Side-chain changes in a nanobody designed against a DNA repair methyltransferase

The binder covered a surface formed by an N-terminal helix, a loop near the middle of the chain and the edge of a later helix in methylated-DNA--[protein]-cysteine S-methyltransferase from Endozoicomonadaceae. It was a nanobody (VHH) of 121 residues, numbered here sequentially rather than by an antibody scheme. All structures and binding outcomes were computed predictions, and none was measured experimentally.

Target sequence: MVDPKRVWYILSQIPEGKVITYGKLAEMADAPKAARTVGNILKQLPAGTELPWHRVVNHKGKISVSKNTPRHQEQKMRLENEGVILATEKIDLKIYCWNGK

Starting design: QVQLVESGGGVVQPGRSLRLSCAASGFTIIFHRMGWYRQAPGKQRELVASIRAFLDYTNYADSVKGRFTISRDNSKNTMYLQMNSLKPEDTAVYYCAKISLGPTGGLKYYWGQGTQVTVSS

Predicted starting complex, target first:
Amino acid sequence: MVDPKRVWYILSQIPEGKVITYGKLAEMADAPKAARTVGNILKQLPAGTELPWHRVVNHKGKISVSKNTPRHQEQKMRLENEGVILATEKIDLKIYCWNGK
Amino acid sequence: QVQLVESGGGVVQPGRSLRLSCAASGFTIIFHRMGWYRQAPGKQRELVASIRAFLDYTNYADSVKGRFTISRDNSKNTMYLQMNSLKPEDTAVYYCAKISLGPTGGLKYYWGQGTQVTVSS
């Protein structure tokens, strides 16, 4: 069982200008292979939160919510404001992935 | 709906202390940046102290550093401002604020009604 408070704690520590994947966040929360559950936990964050849900992307370096949603546009904008480059809707994880330290 | 209710203001002599409270309803304070602002007559509202969502990172105006402490009690959904060594220049209406990120990138502030703090001999 994935503890939402553990996920919130790790999420809060991701630095500006860095990202992680859902799978990496799940690993750090001591729940490897629970990436889908972590994604559902992040969807429960309230509107307007400054917790950096926008810094979590899929394993391909892409925003996972549909392009036709306000949430996708908000995530893209928040990442771009932090200096994260999305070339053809993709983030270079070699450059931007946070190593957890 | 977001509601913020400040309390704890009053009239005190210089050097004394006050503790302000901000009871929040309609949202959970741990998920949002929260702040105390103040406005003296004829002046613009200014930041006094803020606390980041979830982590205990705080920020203070230079004029209050070392004298004021922001904190929160998440079980009561309440934020506090401990004000020590009060000076006449601290006289102002103090406002509690929820600081939200708007979907278009701007900040949106939700304000309480304010509580008066008057420091005079």
């Amino acid at each position: 069982m994935v503890d939402p408070k553990r996920v919130w704690y790790i999420l809060s520590q991701i630095p500006e200008g860095k990202v992680i994947t859902y799978g990496k966040l799940a690993e750090m929360a001591d729940a490897p292979k629970a990436a889908r559950t972590v994604g559902n936990i992040l969807k429960q964050l309230p509107a307007g939160t400054e917790l950096p849900w926008h810094r979590v992307v899929n394993h391909k370096g892409k925003i996972s919510v549909s392009k036709n949603t306000p949430r996708h546009q908000e995530q893209k904008m928040r990442l771009e404001n932090e200096g994260v480059i999305l070339a053809t809707e993709k983030i270079d994880l070699k450059i931007y992935c946070w190593n957890g330290k | 709906q977001v509601q913020l209710v400040e309390s704890g203001g009053g009239v005190v002599q210089p050097g004394r202390s006050l503790r302000l409270s901000c009871a929040a309803s309609g949202f959970t304070i741990i998920f949002h940046r929260m702040g105390w602002y103040r406005q003296a007559p004829g002046k613009q509202r200014e930041l006094v102290a803020s606390i980041r969502a979830f982590l205990d990172y705080t920020n203070y105006a230079d004029s209050v550093k070392g004298r004021f402490t922001i904190s929160r009690d998440n079980s009561k959904n309440t934020m506090y401002l401990q004000m020590n060594s009060l000076k006449p220049e601290d006289t102002a209406v103090y406002y509690c604020a929820k600081i939200s990120l708007g979907p278009t990138g701007g900040l949106k502030y939700y304000w309480g009604q304010g509580t008066q703090v008057t420091v005079s001999s």

In the starting model, the binder's F31 in CDR1 lay among target residues W8, L45, P46 and L51. The binder's R33 and R52 formed salt bridges with target E50, while its F54 and L55 in CDR2 rested on the N-terminal helix. In CDR3, L101 shared a backbone hydrogen bond with target G48.

With H32Y introduced in trial 1, the predicted affinity for the target rose. The histidine in CDR1 had rested against target G48 and T49. Tyrosine kept these contacts, reached target P46 and hydrogen-bonded to the backbone of A47, while the binder's F54 gained contact with target L51. The larger ring probably covered the loop more fully, and the variant became the best design so far.

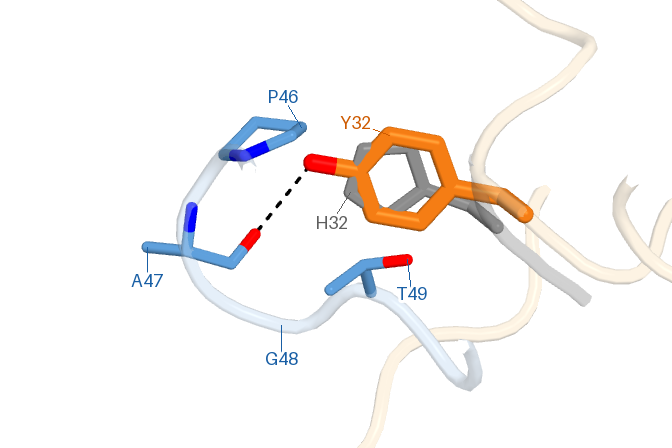
H32Y beside target P46, A47, G48 and T49, with the old side chain in gray, the new one in orange and target residues in blue. Dashes in these pictures mark polar contacts in a single prediction; a bond that most other predictions lack is treated as absent in the text.

In trial 2, the binder was changed by Y32L/L101T, and predicted binding was severely impaired. Y32 had covered the target loop, and the binder's L101 had contacted target G48, E50 and R78. The variant could not be placed reliably on the target, so its contacts were unknown, and this trial did not separate the two changes.

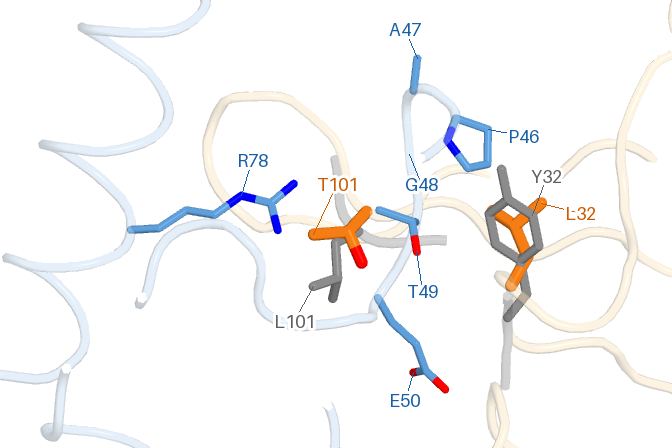
Y32L/L101T with target P46, A47, G48, T49, E50 and R78.

T104W, in trial 3, left the binder predicted to hold the target about as tightly as before. Threonine at this CDR3 position had only grazed target M77, whereas tryptophan packed against it. The added nonpolar contact brought no evident benefit, and T104 was retained.

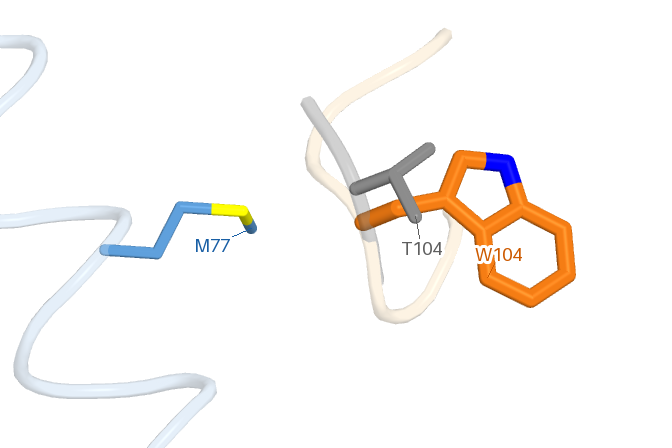
T104W beside target M77.

Against the best design so far, the Y32L variant of trial 4 lost heavily on predicted affinity. Leucine kept contact with target G48 but gave up P46, T49 and the hydrogen bond to A47. A new contact between binder T104 and target M77 did not compensate. A flat ring appeared to suit this loop much better than a branched aliphatic side chain, and this change alone could have accounted for the loss in trial 2.

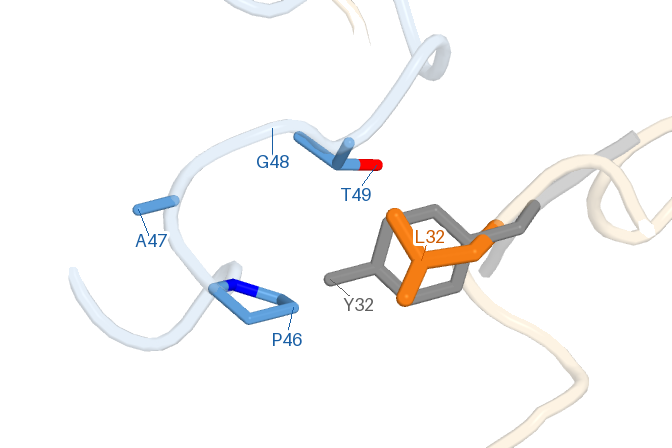
Y32L beside target P46, A47, G48 and T49.

With Y32H/T104G introduced in trial 5, the computed affinity fell. Histidine retained target G48 and T49 but lost P46 and the bond to A47, while glycine, like threonine, scarcely met target M77. The reversal of trial 1 was the likelier cause, although the changes were made together.

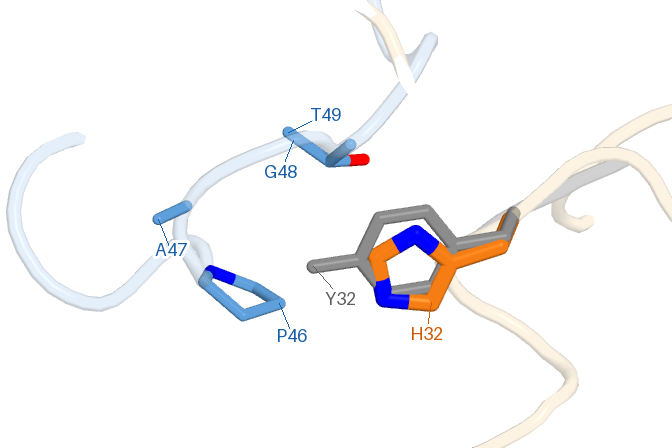
Y32H with target P46, A47, G48 and T49.

Trial 6 changed the binder by L55A/S100D, with essentially no net effect on predicted binding. Leucine had lain against target Y9, S12 and Q13, whereas alanine only brushed the latter two. Aspartate in CDR3 contacted target G48 as serine had. Elsewhere, binder F54 lost target Y9, and binder A53 gained target L51. The pair was tolerated despite the reduced helix contact, but was not carried forward.

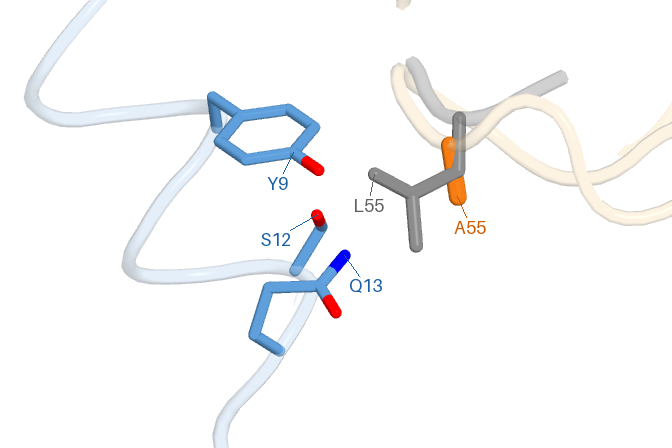
L55A beside target Y9, S12 and Q13.

In trial 7, F31L/A53E made the modelled binding far weaker. F31 had occupied the nonpolar patch around target W8, and binder A53 had lain against target E50, hydrogen-bonding to it through the backbone. No dependable complex emerged for the variant. Loss of the ring and repulsion between neighboring glutamates were both plausible causes.

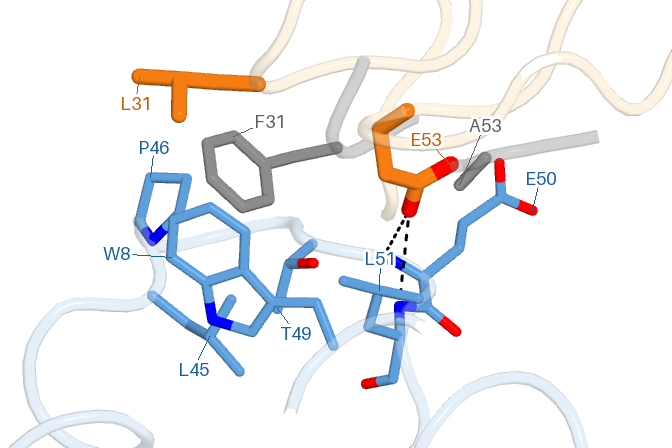
F31L/A53E with target W8, L45, P46, T49, E50 and L51.

The R52Y/F54D variant of trial 8 lost to the best design so far on predicted affinity by a wide margin. It removed an arginine that had paired with target E50, and put a charge in place of a ring that had contacted target K5, W8, Y9 and L51. Either change could have been costly, but the variant's position was too uncertain for new contacts to be assigned.

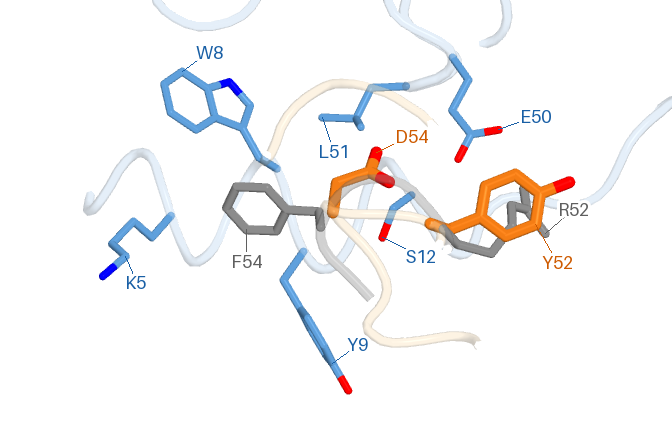
R52Y/F54D laid onto the earlier design's pose, with target K5, W8, Y9, S12, E50 and L51.

With F31A/L55I introduced in trial 9, the predicted affinity fell sharply. Alanine preserved contact with target P46 and the backbone hydrogen bond to T49, but no longer reached W8, L45 or L51. Isoleucine only skimmed target Y9 and S12, where leucine had packed. Among other shifts, binder Y32 lost its bond to target A47, and binder T104 gained contacts with target M77 and N81. Vacating the nonpolar patch probably contributed, although its share was not isolated.

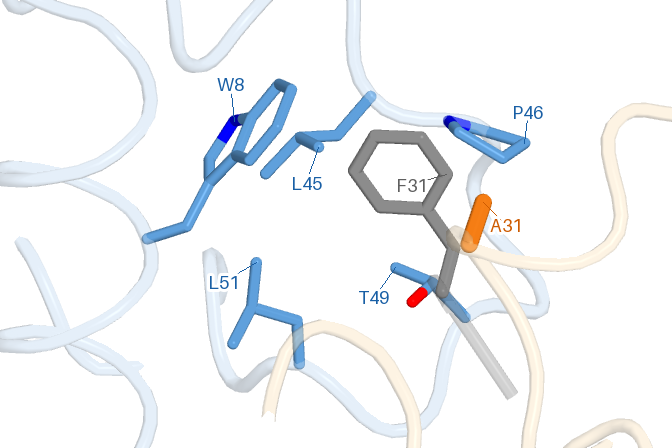
F31A beside target W8, L45, P46, T49 and L51.

In trial 10, the binder was changed by F54M, and predicted binding improved. Methionine kept target W8 and Y9, gave up K5 and L51, and added S12. Binder F31 also gained a backbone-to-backbone hydrogen bond with target E50, while binder L101 lost contact with that residue. The flexible, nonpolar side chain may have fitted the helix more easily than the rigid ring. This variant, carrying H32Y/F54M, became the best design so far.

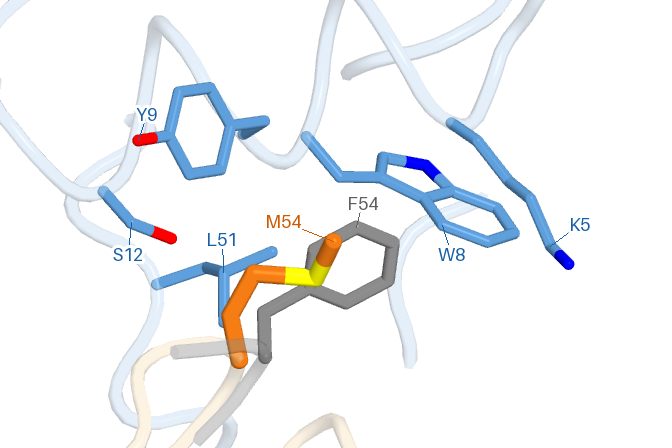
F54M with target K5, W8, Y9, S12 and L51.

Y32F/L101I, in trial 11, left the expected strength of binding about the same. Phenylalanine covered target P46, G48 and T49 but lacked the hydrogen bond to A47. Isoleucine preserved leucine's backbone bond to target G48 and its contact with R78. Taken with trial 4, this suggested that the ring at binder position 32 mattered more than the hydroxyl. The pair was not adopted.

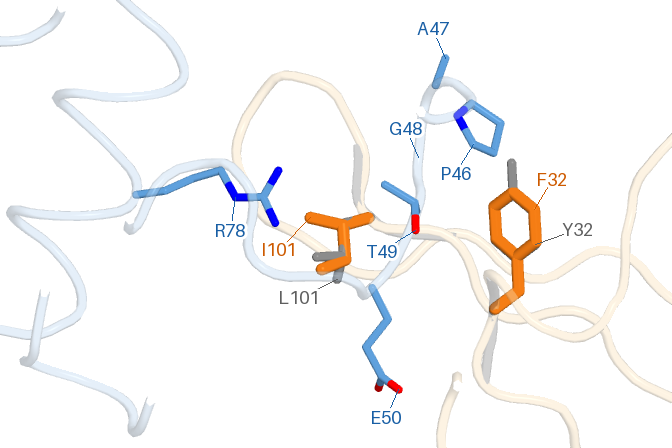
Y32F/L101I with target P46, A47, G48, T49, E50 and R78.

Against the best design so far, the I30W variant of trial 12 lost on predicted affinity. Isoleucine in CDR1 had made only marginal contact with target L51, whereas tryptophan leaned on target K5. Binder M54 and L101 gained contacts with target L51 and E50, respectively, but the backbone bond between binder F31 and target E50 disappeared. The bulky ring may have disturbed the seating of its neighbor, and I30 was kept.

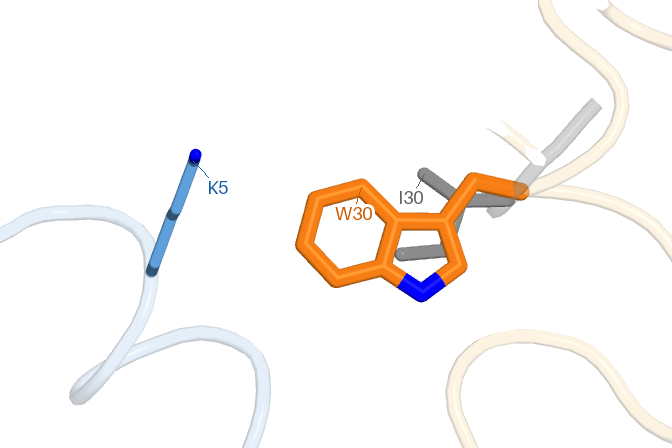
I30W beside target K5.

With L101I/G102L introduced in trial 13, the computed affinity rose. Isoleucine kept the backbone bond to target G48 and the contact with R78, and both it and binder R33 now packed against target E50. Glycine had grazed target E74 and R78, and its replacement grazed only E74. L101I had brought no gain alongside Y32F, so G102L may have helped by shaping CDR3, but its contacts did not explain the result and neither change was tested alone. Both were carried forward.

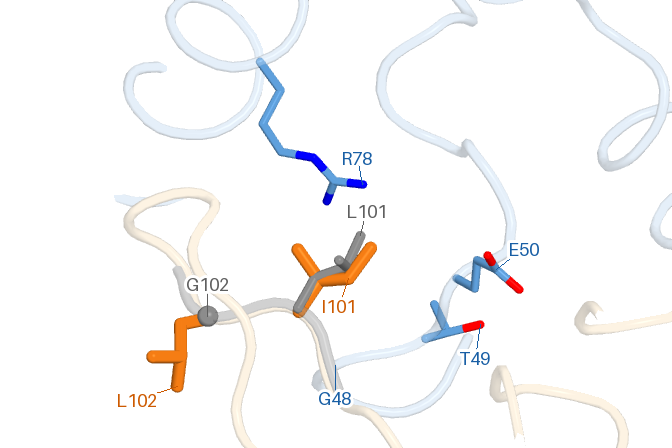
L101I/G102L with target G48, T49, E50 and R78.

Trial 14 changed the binder by F31T, and a large impairment of predicted binding followed. Threonine still met target W8 and L51 and kept the backbone bond to T49, but lost L45, P46 and the backbone bond to E50. Binder A53 gained contact with target L51 without making up the loss. This single change suggested that a small, polar side chain could not fill the patch as the phenyl ring had.

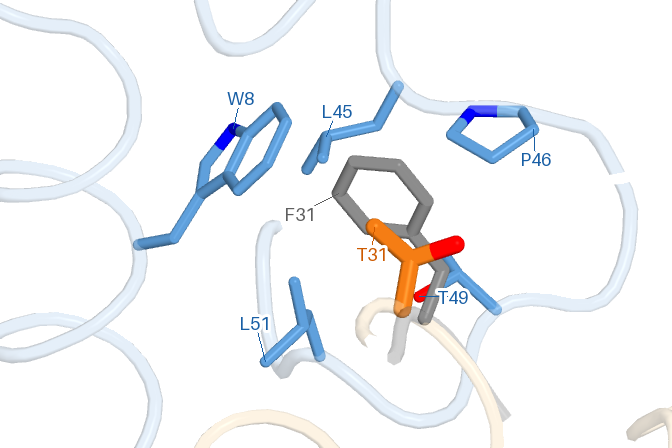
F31T beside target W8, L45, P46, T49 and L51.

After T104G in trial 15, the binder was predicted to hold the target much as before. Threonine had lightly touched target M77, and glycine made similarly faint contact with M77 and N81. As in trial 3, the side chain here seemed to matter little, and T104 stayed.

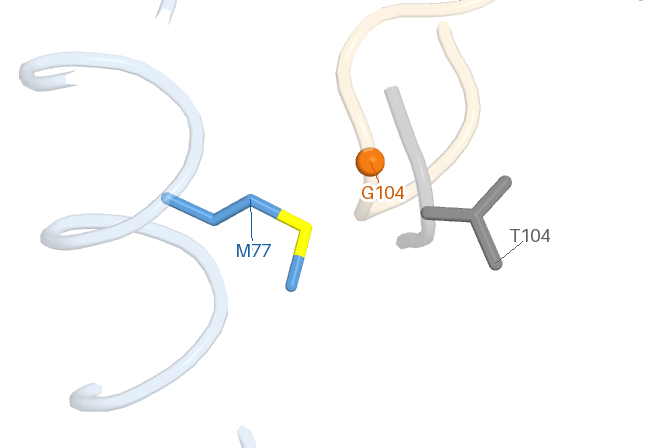
T104G beside target M77.

The G105S variant of trial 16 roughly tied with the best design so far on predicted affinity. Glycine in CDR3 had scarcely reached target M77, whereas serine formed a hydrogen bond to target N81. At the rim of the interface, this bond may simply have replaced one to water. The change was not kept.

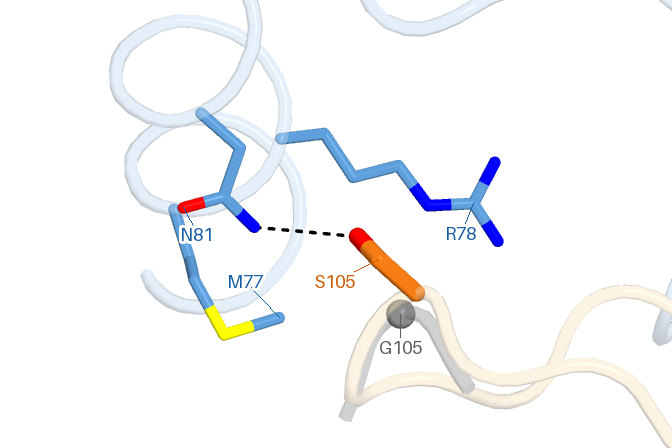
G105S with target M77, R78 and N81.

With G105D introduced in trial 17, the modelled affinity held about steady. In place of glycine's faint contact, aspartate lay against target M77 and R78, formed a salt bridge with R78 and hydrogen-bonded to N81. The cost of stripping water from these polar groups may have offset the new interactions, and G105 was retained.

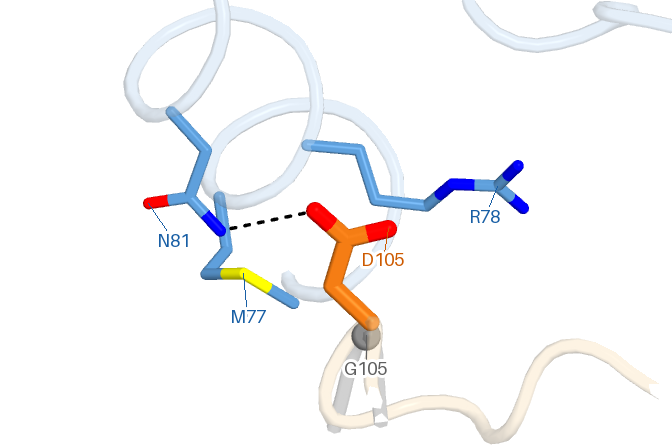
G105D with target M77, R78 and N81.

In trial 18, the binder was changed by F31R/P103R, and predicted binding was greatly impaired. F31 had filled the target's nonpolar patch, whereas P103 in CDR3 had only brushed target E74 and M77. No reliable binding arrangement was obtained. A charge at position 31 probably suited the patch poorly, although replacing the proline could also have altered CDR3.

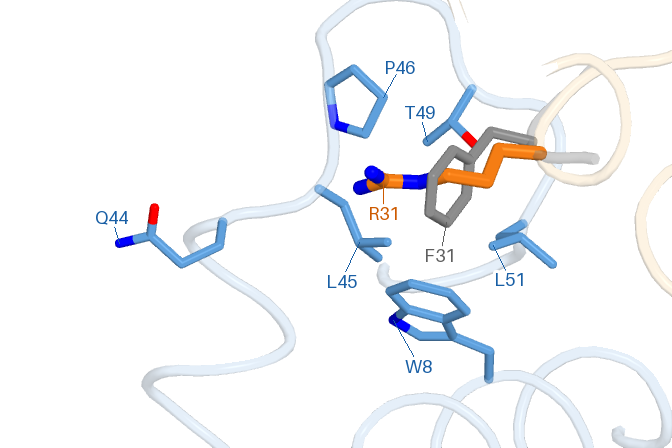
F31R with target W8, Q44, L45, P46, T49 and L51.

The best design overall came from trial 13 and carried H32Y/F54M/L101I/G102L. Its predicted binding was far better than that of the starting design, and its interface was modelled with confidence.

Final design: QVQLVESGGGVVQPGRSLRLSCAASGFTIIFYRMGWYRQAPGKQRELVASIRAMLDYTNYADSVKGRFTISRDNSKNTMYLQMNSLKPEDTAVYYCAKISILPTGGLKYYWGQGTQVTVSS

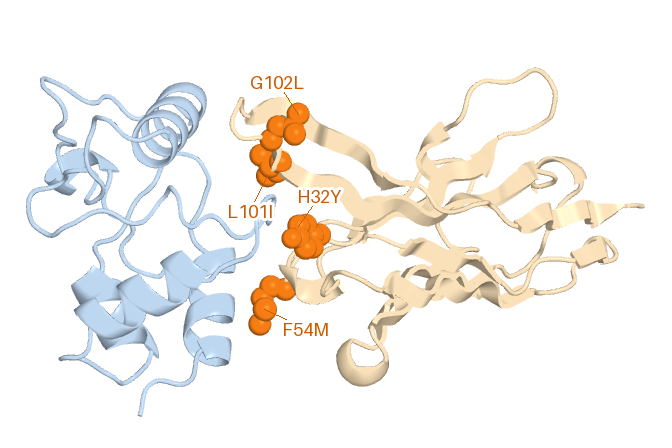
The whole final complex, with the target in pale blue, the binder in pale orange and the side chains that differ from the start as orange spheres.

Overall, the predictions favored adjacent aromatic residues in CDR1: phenylalanine at position 31 against target W8, L45, P46 and L51, and tyrosine, or probably phenylalanine, at position 32 across target P46, G48 and T49. They preferred methionine to phenylalanine at binder position 54 on the N-terminal helix, and favored I101 together with L102 in CDR3, with the backbone bond to target G48 preserved. The best design also surrounded target E50 with the binder's R33, R52 and A53, although their individual contributions were not tested.

The predictions argued against threonine at binder position 31, leucine at 32 and tryptophan at 30. Every pair that replaced F31 also fared badly, as did R52Y/F54D. Extra contacts from binder positions 104 and 105 to target M77, R78 and N81 brought no predicted gain, so a close fit to the target's central loop and N-terminal helix appeared more valuable than added interactions at the rim.